# Reading a minibinder interface on a DinB-like protein

A lone tryptophan, the only one in the target sequence, sits on a loop at the edge of this binding site. The target is a DinB-like domain-containing protein from Bacteroidota, and the rest of the site mixes hydrophobic helix surfaces with lysines, prolines and histidines.

Target sequence: MNKEAIIISIEHAYQNLINCIEGLDEHAFLMAAEGKWSAGKQLDHMIKSVAPVNMAMGLPNFIPALLFGKANRPSKTYEELVAKYKSKLAAGGKAPAKFEPPFISFENKSKLIARLNGLVQSVCKKIGRRTEESLDKTILPHPLLGKLTLREMLYFTAYHAAHHQASIEQAIATNEKITT

The binder is a 63-residue minibinder with two helices, a long connecting loop and a short C-terminal tail.

Starting design: QFLNDAELDDLADKLIPFAKRFLAKFAASGESPDSDNDDDFTPEDKAIIRLFIEQLQGMYPYQ

Structure prediction before any mutation:
Amino acid sequence: MNKEAIIISIEHAYQNLINCIEGLDEHAFLMAAEGKWSAGKQLDHMIKSVAPVNMAMGLPNFIPALLFGKANRPSKTYEELVAKYKSKLAAGGKAPAKFEPPFISFENKSKLIARLNGLVQSVCKKIGRRTEESLDKTILPHPLLGKLTLREMLYFTAYHAAHHQASIEQAIATNEKITT
Amino acid sequence: QFLNDAELDDLADKLIPFAKRFLAKFAASGESPDSDNDDDFTPEDKAIIRLFIEQLQGMYPYQ
């Protein structure tokens, strides 16, 4: 995907996630099956995933190059990156307990949604300012996927929203069957 | 610890002068960043880099 297609993909994925979470009542926002995160925790997790990418995209390119090097291979396609992520998840990849989100009250839902939306708008603006070459040459580390080009990181950013929306919707659908 | 937006901006502001000092020192000496010059990084410089890498851990998947 070129940078314009990436912007559309990210905007679409995060608007869908935000619409999903906006539509949750207090019970649906706070509920969690055993061993799963609530929608509130997942919202906080999404903010913590996008915020550092947004900050790093504002850095001069020599800073990531100094810390992580430059790309020595072409960027994966979107489909290849998503397949690698799903493979790592299936192999038992998970956050250590210290990265578990705190309790998120329902009163904070709208504030966190506004923050996530602002981060997404900022990321998309920064994508528009970058060259296609910069997306393929800049490297950032991903805790599960390893060193990614910035283009691959943005593919992850788009998919990550769809992944968590599916998780939230599945939990709600399961609970509705139980309570009826 | 995960940083808020203002704290992330502060971290970005600290990364720029660190990188400039490092590049100036590397260019002047002709030495590699991976050389025995790791002692040229102050504890503060190392803490800034660790904090930046730690923020990227926010992308770790949940179960």
């Amino acid at each position: 995907m070129n940078k314009e297609a990436i912007i559309i993909s990210i905007e679409h994925a995060y608007q869908n996630l935000i619409n999903c979470i906006e539509g949750l009542d207090e019970h649906a926002f706070l509920m969690a099956a055993e061993g799963k995160w609530s929608a509130g925790k997942q919202l906080d997790h999404m903010i913590k995933s996008v915020a550092p990418v947004n900050m790093a995209m504002g850095l001069p390119n020599f800073i990531p190059a100094l810390l992580f090097g430059k790309a020595n291979r072409p960027s994966k396609t979107y489909e290849e990156l998503v397949a690698k992520y799903k493979s790592k998840l299936a192999a038992g990849g998970k956050a250590p307990a210290k990265f578990e989100p705190p309790f998120i009250s329902f009163e904070n839902k709208s504030k966190l949604i506004a923050r996530l939306n602002g981060l997404v708008q900022s990321v998309c603006k920064k994508i528009g300012r970058r060259t296609e070459e910069s997306l393929d040459k800049t490297i950032l580390p991903h805790p599960l996927l390893g060193k990614l080009t910035l283009r691959e990181m943005l593919y992850f950013t788009a998919y990550h929203a769809a992944h968590h929306q599916a998780s939230i919707e599945q939990a709600i659908a399961t609970n509705e069957k139980i309570t009826t | 610890q995960f940083l808020n937006d203002a704290e992330l901006d502060d971290l970005a502001d600290k990364l720029i002068p660190f990188a400039k000092r490092f590049l100036a020192k590397f260019a002047a000496s002709g030495e590699s960043p991976d050389s025995d010059n790791d002692d040229d990084f102050t504890p503060e410089d190392k803490a800034i880099i660790r904090l930046f890498i730690e923020q990227l851990q926010g992308m770790y998947p949940y179960q």

Every structure and binding effect described here is computed, and none has been measured. Each mutant is built from the current lead, the best design so far, and compared with it.

## 1. P61K/Y62D

What does P61K/Y62D do by putting charges in the binder's tail?

Prediction: The pair is predicted to destabilize the complex. In the starting design, Pro61 rests against target Tyr85, Leu89 and Leu144 and shares a backbone hydrogen bond with target Ala95, while Tyr62 meets target Trp37. Charged side chains may suit these surfaces less well than rings do, but the mutant cannot be placed reliably, and neither substitution is tested alone.

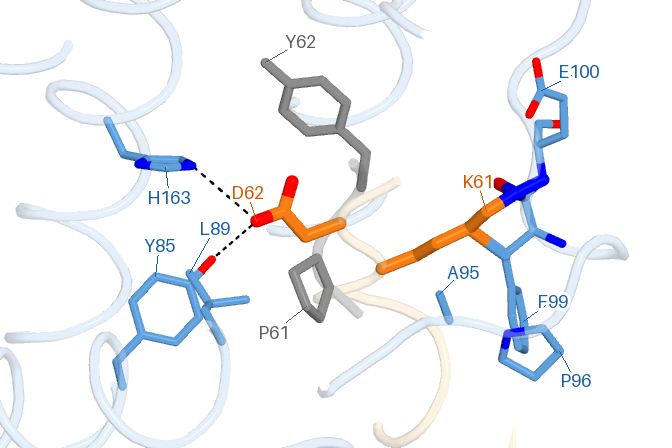
P61K/Y62D, with old side chains in gray, new ones in orange and target residues, including Tyr85, Leu89 and Ala95, in blue. The close-ups each come from a single predicted structure, whose polar contacts are dashed; the text counts only contacts that most of the models share.

## 2. D5Y

How does the binder's first helix respond to D5Y?

Prediction: This substitution is predicted to destabilize the complex. Binder Asp5 forms a salt bridge with target Arg115, which a neutral tyrosine cannot reproduce. Losing that charge pair is a plausible cause, although the mutant's position on the target is uncertain.

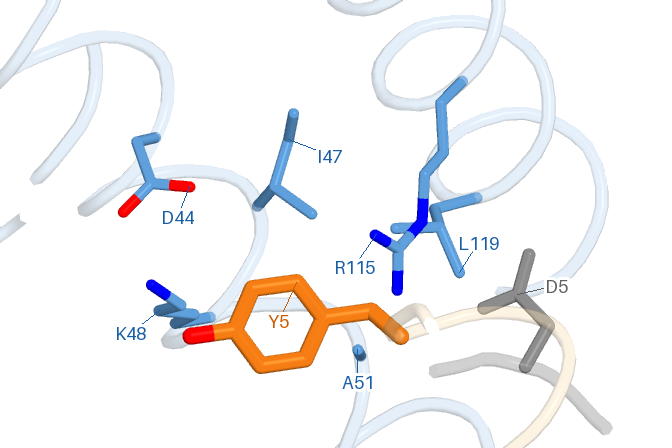
D5Y laid onto the earlier design's pose, with target Asp44, Lys48 and Arg115 among the residues drawn.

## 3. F22V/F26R

What follows when F22V/F26R removes two aromatic rings from the first helix?

Prediction: The mutant is predicted to stabilize the complex greatly, and it becomes the current lead. Binder Val22 keeps the contact that Phe22 makes with target Leu66. Phe26 has no consistent partner on the target, and its replacement, Arg26, only grazes Leu66. Nearby, binder Phe18 gains a contact with target Leu67.

A smaller side chain at 22 may help the helix settle, and a polar one may suit the peripheral position 26. These modest contact changes do not fully explain so large a gain.

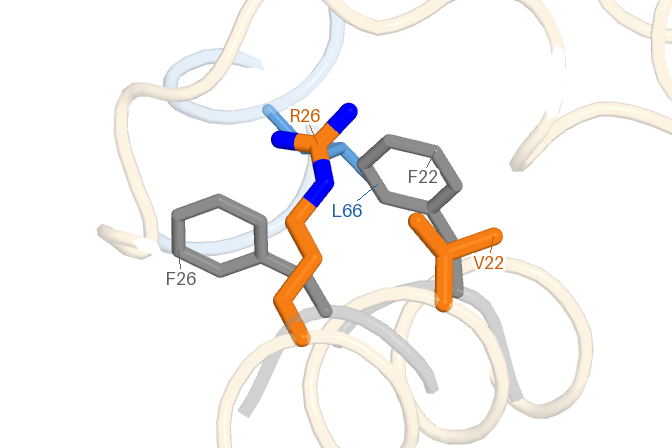
F22V/F26R beside target Leu66.

## 4. F2E

What is the effect of F2E, near the binder's N terminus?

Prediction: Glutamate here is predicted to destabilize the complex. Binder Phe2 lies against target Lys48 and Phe99. Glu2 forms a salt bridge with Lys48 but loses Phe99. Elsewhere, binder Leu11 leaves target Met55, while binder Phe41 and Gln55 reach target Leu66 and Pro52, respectively. A charge gives up favorable interactions with water on entering an interface, and this salt bridge may not repay that cost.

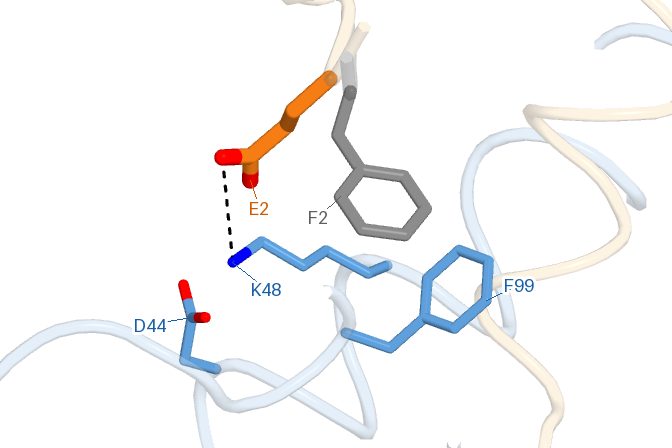
F2E with target Asp44, Lys48 and Phe99.

## 5. G58A

Does the single methyl group added by G58A matter in the second helix?

Prediction: It is predicted to stabilize the complex, and G58A is carried forward. The backbone of binder Gly58 hydrogen-bonds to target His45 and Ser49. Ala58 keeps the His45 bond and adds packing against target Lys48. Binder Phe41, Gln55 and Gln57 also pick up target Leu66, Pro52 and Pro143, respectively. Alanine favors a helix more than glycine does, so it may steady this segment as well as add surface.

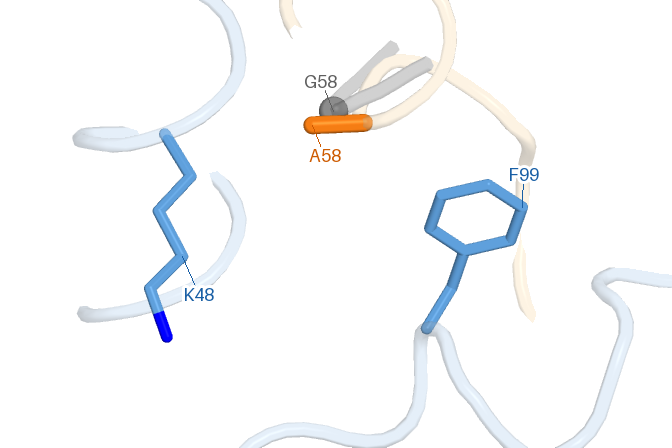
G58A with target Lys48 and Phe99.

## 6. L8Q/F52I

How does L8Q/F52I, with one substitution in each helix, compare with the current lead?

Prediction: It is predicted to destabilize the complex severely. In the lead, Leu8 covers target Ala51 and Met55, and Phe52 nestles among target Met55, Ala56, Leu59, Leu67 and Phe68. Glutamine brings a polar amide to this greasy patch, and isoleucine lacks the ring's reach. Either could be responsible, and the mutant yields no dependable binding arrangement to inspect.

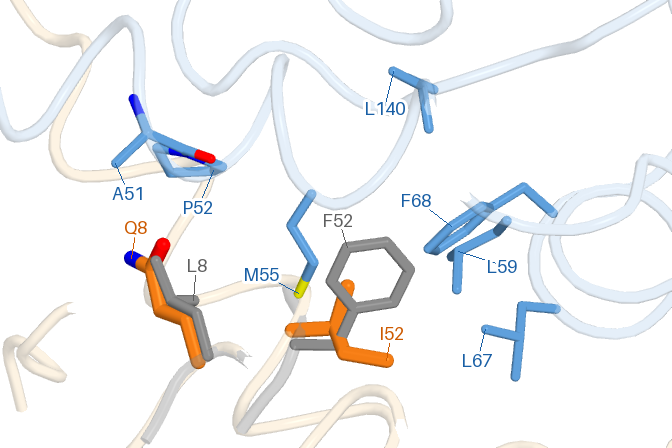
L8Q/F52I among target residues including Ala51, Met55, Leu59, Leu67 and Phe68.

## 7. Y60M/Y62R

What happens when Y60M/Y62R replaces both tyrosines of the tail?

Prediction: Together they are predicted to destabilize the complex. Binder Met60 keeps the contacts of Tyr60 with target Lys94, Ala95 and Pro143, trading Pro96 for Leu144. Binder Tyr62 spans target Lys36, Trp37, Gln42 and His164, whereas Arg62 retains only Trp37. Binder Gln63 takes up target Lys36, and binder Met59 loses target Val53. The smaller footprint at 62 is a possible cause, though the pairing leaves this open.

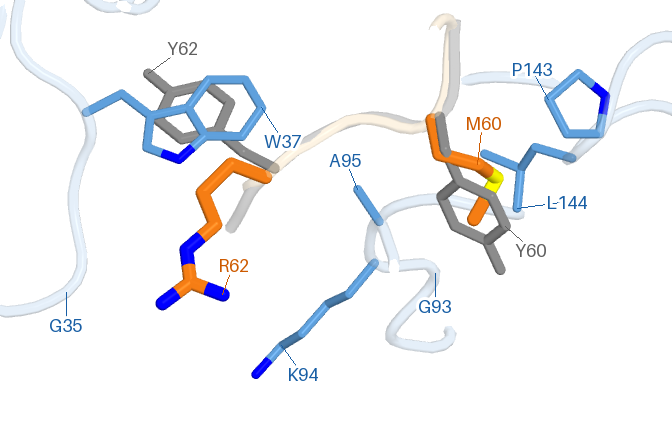
Y60M/Y62R near target Trp37, Lys94, Ala95, Pro143 and Leu144.

## 8. F41Y/M59Y

What do the tyrosines of F41Y/M59Y bring to the connecting loop and second helix?

Prediction: They are predicted to destabilize the complex strongly. Binder Phe41 leans on target Leu66, which Tyr41 hardly reaches. Binder Met59 occupies a pocket lined by target Ser49, Val53, His142, Pro143, Met153 and Phe156. Tyr59 stays there but loses Pro143, and binder Ala58 loses its hydrogen bond to target His45. New tail contacts with target Lys94 and Tyr85 do not compensate. A rigid ring may fit the pocket less well than flexible methionine, although F41Y could contribute too.

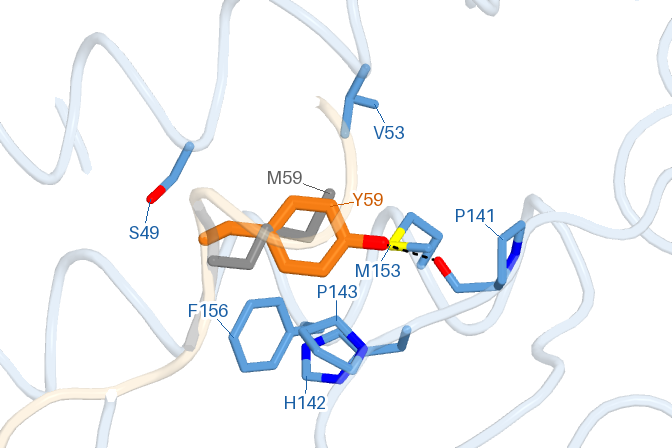
M59Y with target Ser49, Val53, His142, Pro143, Met153 and Phe156.

## 9. F2V/Y60G

How does F2V/Y60G fare, trimming both ends of the binder?

Prediction: Stability is predicted to stay about the same, so the current lead stands. Binder Val2 still touches target Lys48 and Phe99. Gly60 gives up the tyrosine's packing and merely brushes target His45, Ala95 and Pro143. Binder Glu54 gains a salt bridge with target Lys98 and a contact with Phe99, binder Ala58 shifts from target Lys48 to Phe99, and binder Met59 loses target Val53. Gains may offset losses, and neither ring appears essential in this combination.

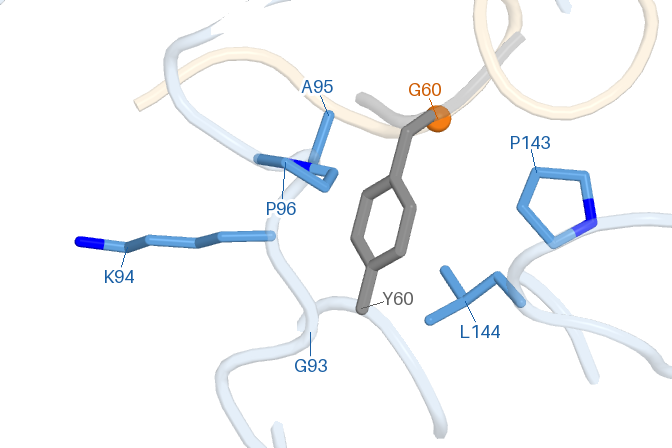
Y60G with target Lys94, Ala95, Pro96 and Pro143.

## 10. A19W

What comes of A19W, a much larger side chain in the first helix?

Prediction: Tryptophan is predicted to destabilize the complex by a wide margin. Binder Ala19 touches target Phe62, and Trp19 extends to Ile63, Leu66 and Leu67 as well. However, binder Leu15, Lys20 and Val22 lose target Ile63, Phe62 and Leu66, respectively. The bulky ring probably props the helix away from the surface, gaining contacts at its neighbors' expense.

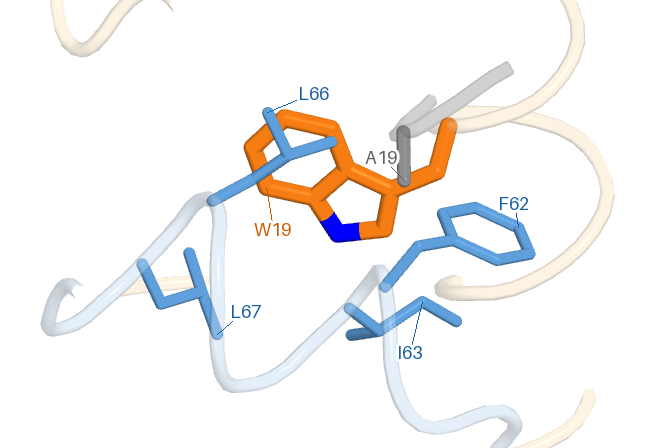
A19W with target Phe62, Ile63, Leu66 and Leu67.

## 11. L56F/M59L

Does L56F/M59L, which exchanges hydrophobic residues in the second helix, shift the balance?

Prediction: The complex is predicted to be about as stable as before, and the mutant is not carried forward. Binder Phe56 keeps the contacts of Leu56 with target Pro52 and Pro141 and adds Val53, Leu140 and Met153. Binder Leu59 holds the methionine's pocket except for Val53. Elsewhere, binder Pro61 gains target Tyr85, while binder Leu11 and Gln57 lose target Met55 and Pro143. The two new side chains may simply divide the same space differently.

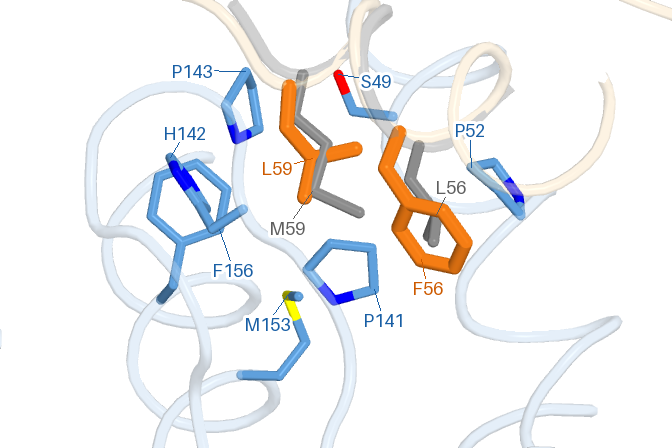
L56F/M59L with target Pro52, Pro141, His142, Met153 and Phe156.

## 12. L23F/Y62E

What results from L23F/Y62E, in the first helix and the tail?

Prediction: This combination is predicted to destabilize the complex. Binder Leu23 contacts target Phe62, but Phe23 finds no lasting partner. Binder Glu62 keeps only target Trp37 from the tyrosine's contacts, and binder Met59 loses target Val53. Both substituted positions shed packing, so either may account for the result.

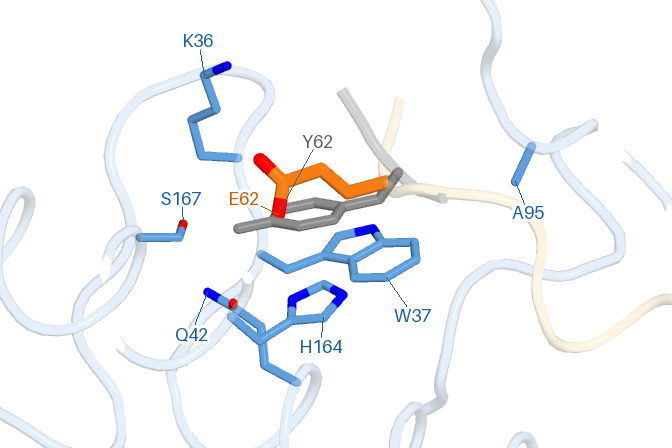
Y62E with target Lys36, Trp37, Gln42 and His164.

## 13. Y60W

How does the tail take the larger ring of Y60W?

Prediction: The substitution is predicted to destabilize the complex. Binder Trp60 keeps target Ala95, Pro96 and Pro143, loses Lys94, and adds Phe99 and Leu144. Binder Phe18 also gains target Leu66. These contacts do not explain the decline.

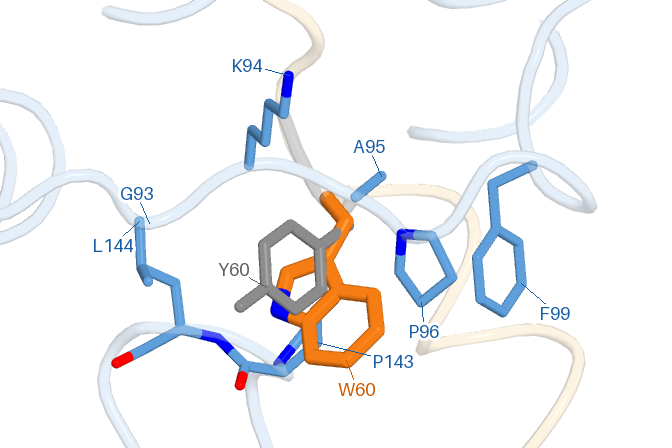
Y60W with target Lys94, Ala95, Pro96, Phe99, Pro143 and Leu144.

## 14. F18M

What does F18M do by swapping a ring for a flexible chain in the first helix?

Prediction: Methionine is predicted to stabilize the complex, making this mutant the current lead. Binder Phe18 rests on target Leu67, whereas Met18 only skims Leu66 and Leu67, and binder Leu15 loses target Leu59. The contacts offer no clear reason for the gain, though a flexible side chain may be easier to accommodate here.

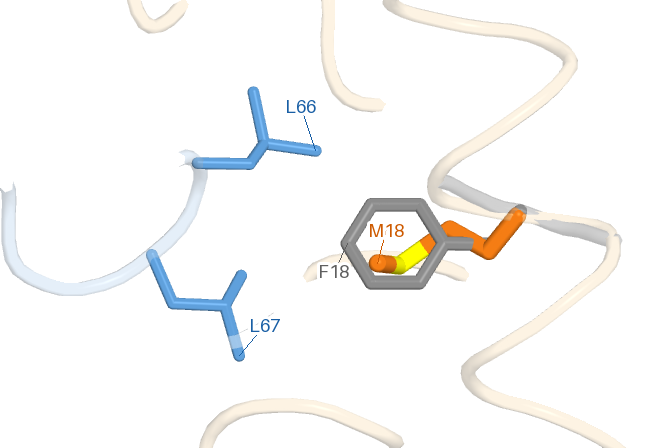
F18M beside target Leu66 and Leu67.

## 15. R26Y

What if R26Y makes binder position 26 aromatic again?

Prediction: The change is predicted to destabilize the complex. Binder Arg26 lightly touches target Leu66, while Tyr26 makes no persistent target contact, and binder Pro33 now meets Leu66. Neither phenylalanine nor tyrosine finds a partner from position 26, which suggests that it faces mostly solvent and suits a charged side chain better.

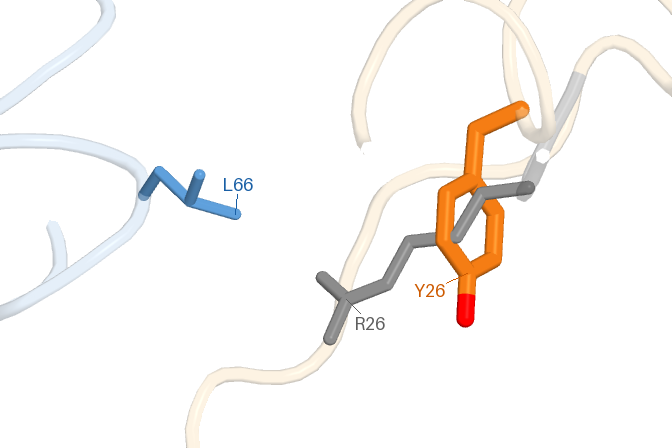
R26Y beside target Leu66.

## 16. F2H

How does F2H, a more polar ring near the N terminus, compare?

Prediction: It is predicted to leave stability essentially unchanged, and the current lead stays. Binder His2 keeps target Lys48 but loses Phe99. Since Glu2 also loses Phe99 and fares worse, its penalty may owe more to the negative charge than to that missing contact.

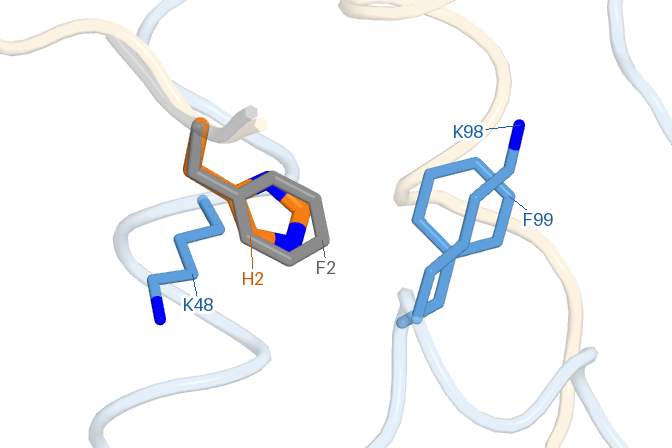
F2H with target Lys48, Lys98 and Phe99.

## The best design

The best design carries F18M/F22V/F26R/G58A, from mutants 3, 5 and 14. It is predicted to form a far more stable complex than the starting design, and its interface is modelled with confidence.

Final sequence: QFLNDAELDDLADKLIPMAKRVLAKRAASGESPDSDNDDDFTPEDKAIIRLFIEQLQAMYPYQ

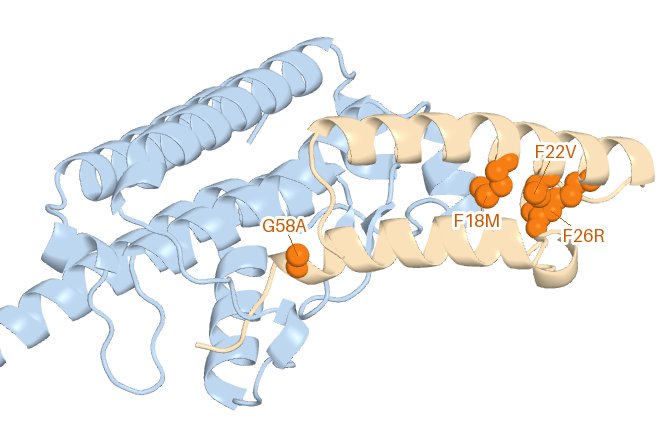
The whole final complex, with the target in pale blue, the binder in pale orange and the side chains of F18M/F22V/F26R/G58A as orange spheres.

## What this target wants from a binder

The predictions favor a closely fitted hydrophobic face. Binder Leu8 and Phe52 cover the patch around target Met55, and binder Met59 fills the pocket by target His142 and Phe156, where leucine is tolerated alongside Phe56 in the binder. Aspartate at binder position 5 pairs with target Arg115, and alanine at 58 packs against target Lys48 while its backbone bonds to His45.

Along target Phe62 to Leu67, the predictions favor modest or flexible binder side chains: alanine at 19, methionine at 18, and valine at 22 together with arginine at 26. Binder position 2 accepts phenylalanine or histidine, and valine in a paired mutant. Tyrosine is the safest choice at 62, although every replacement comes with another substitution and the tail's contacts vary between models.

The predictions argue against tryptophan at binder position 19 or 60, tyrosine at 5 or 26, and glutamate at 2, and strongly against the pairs L8Q/F52I and F41Y/M59Y. Extra contacts alone do not bring predicted stability, so judge each substitution also by what its neighbors keep.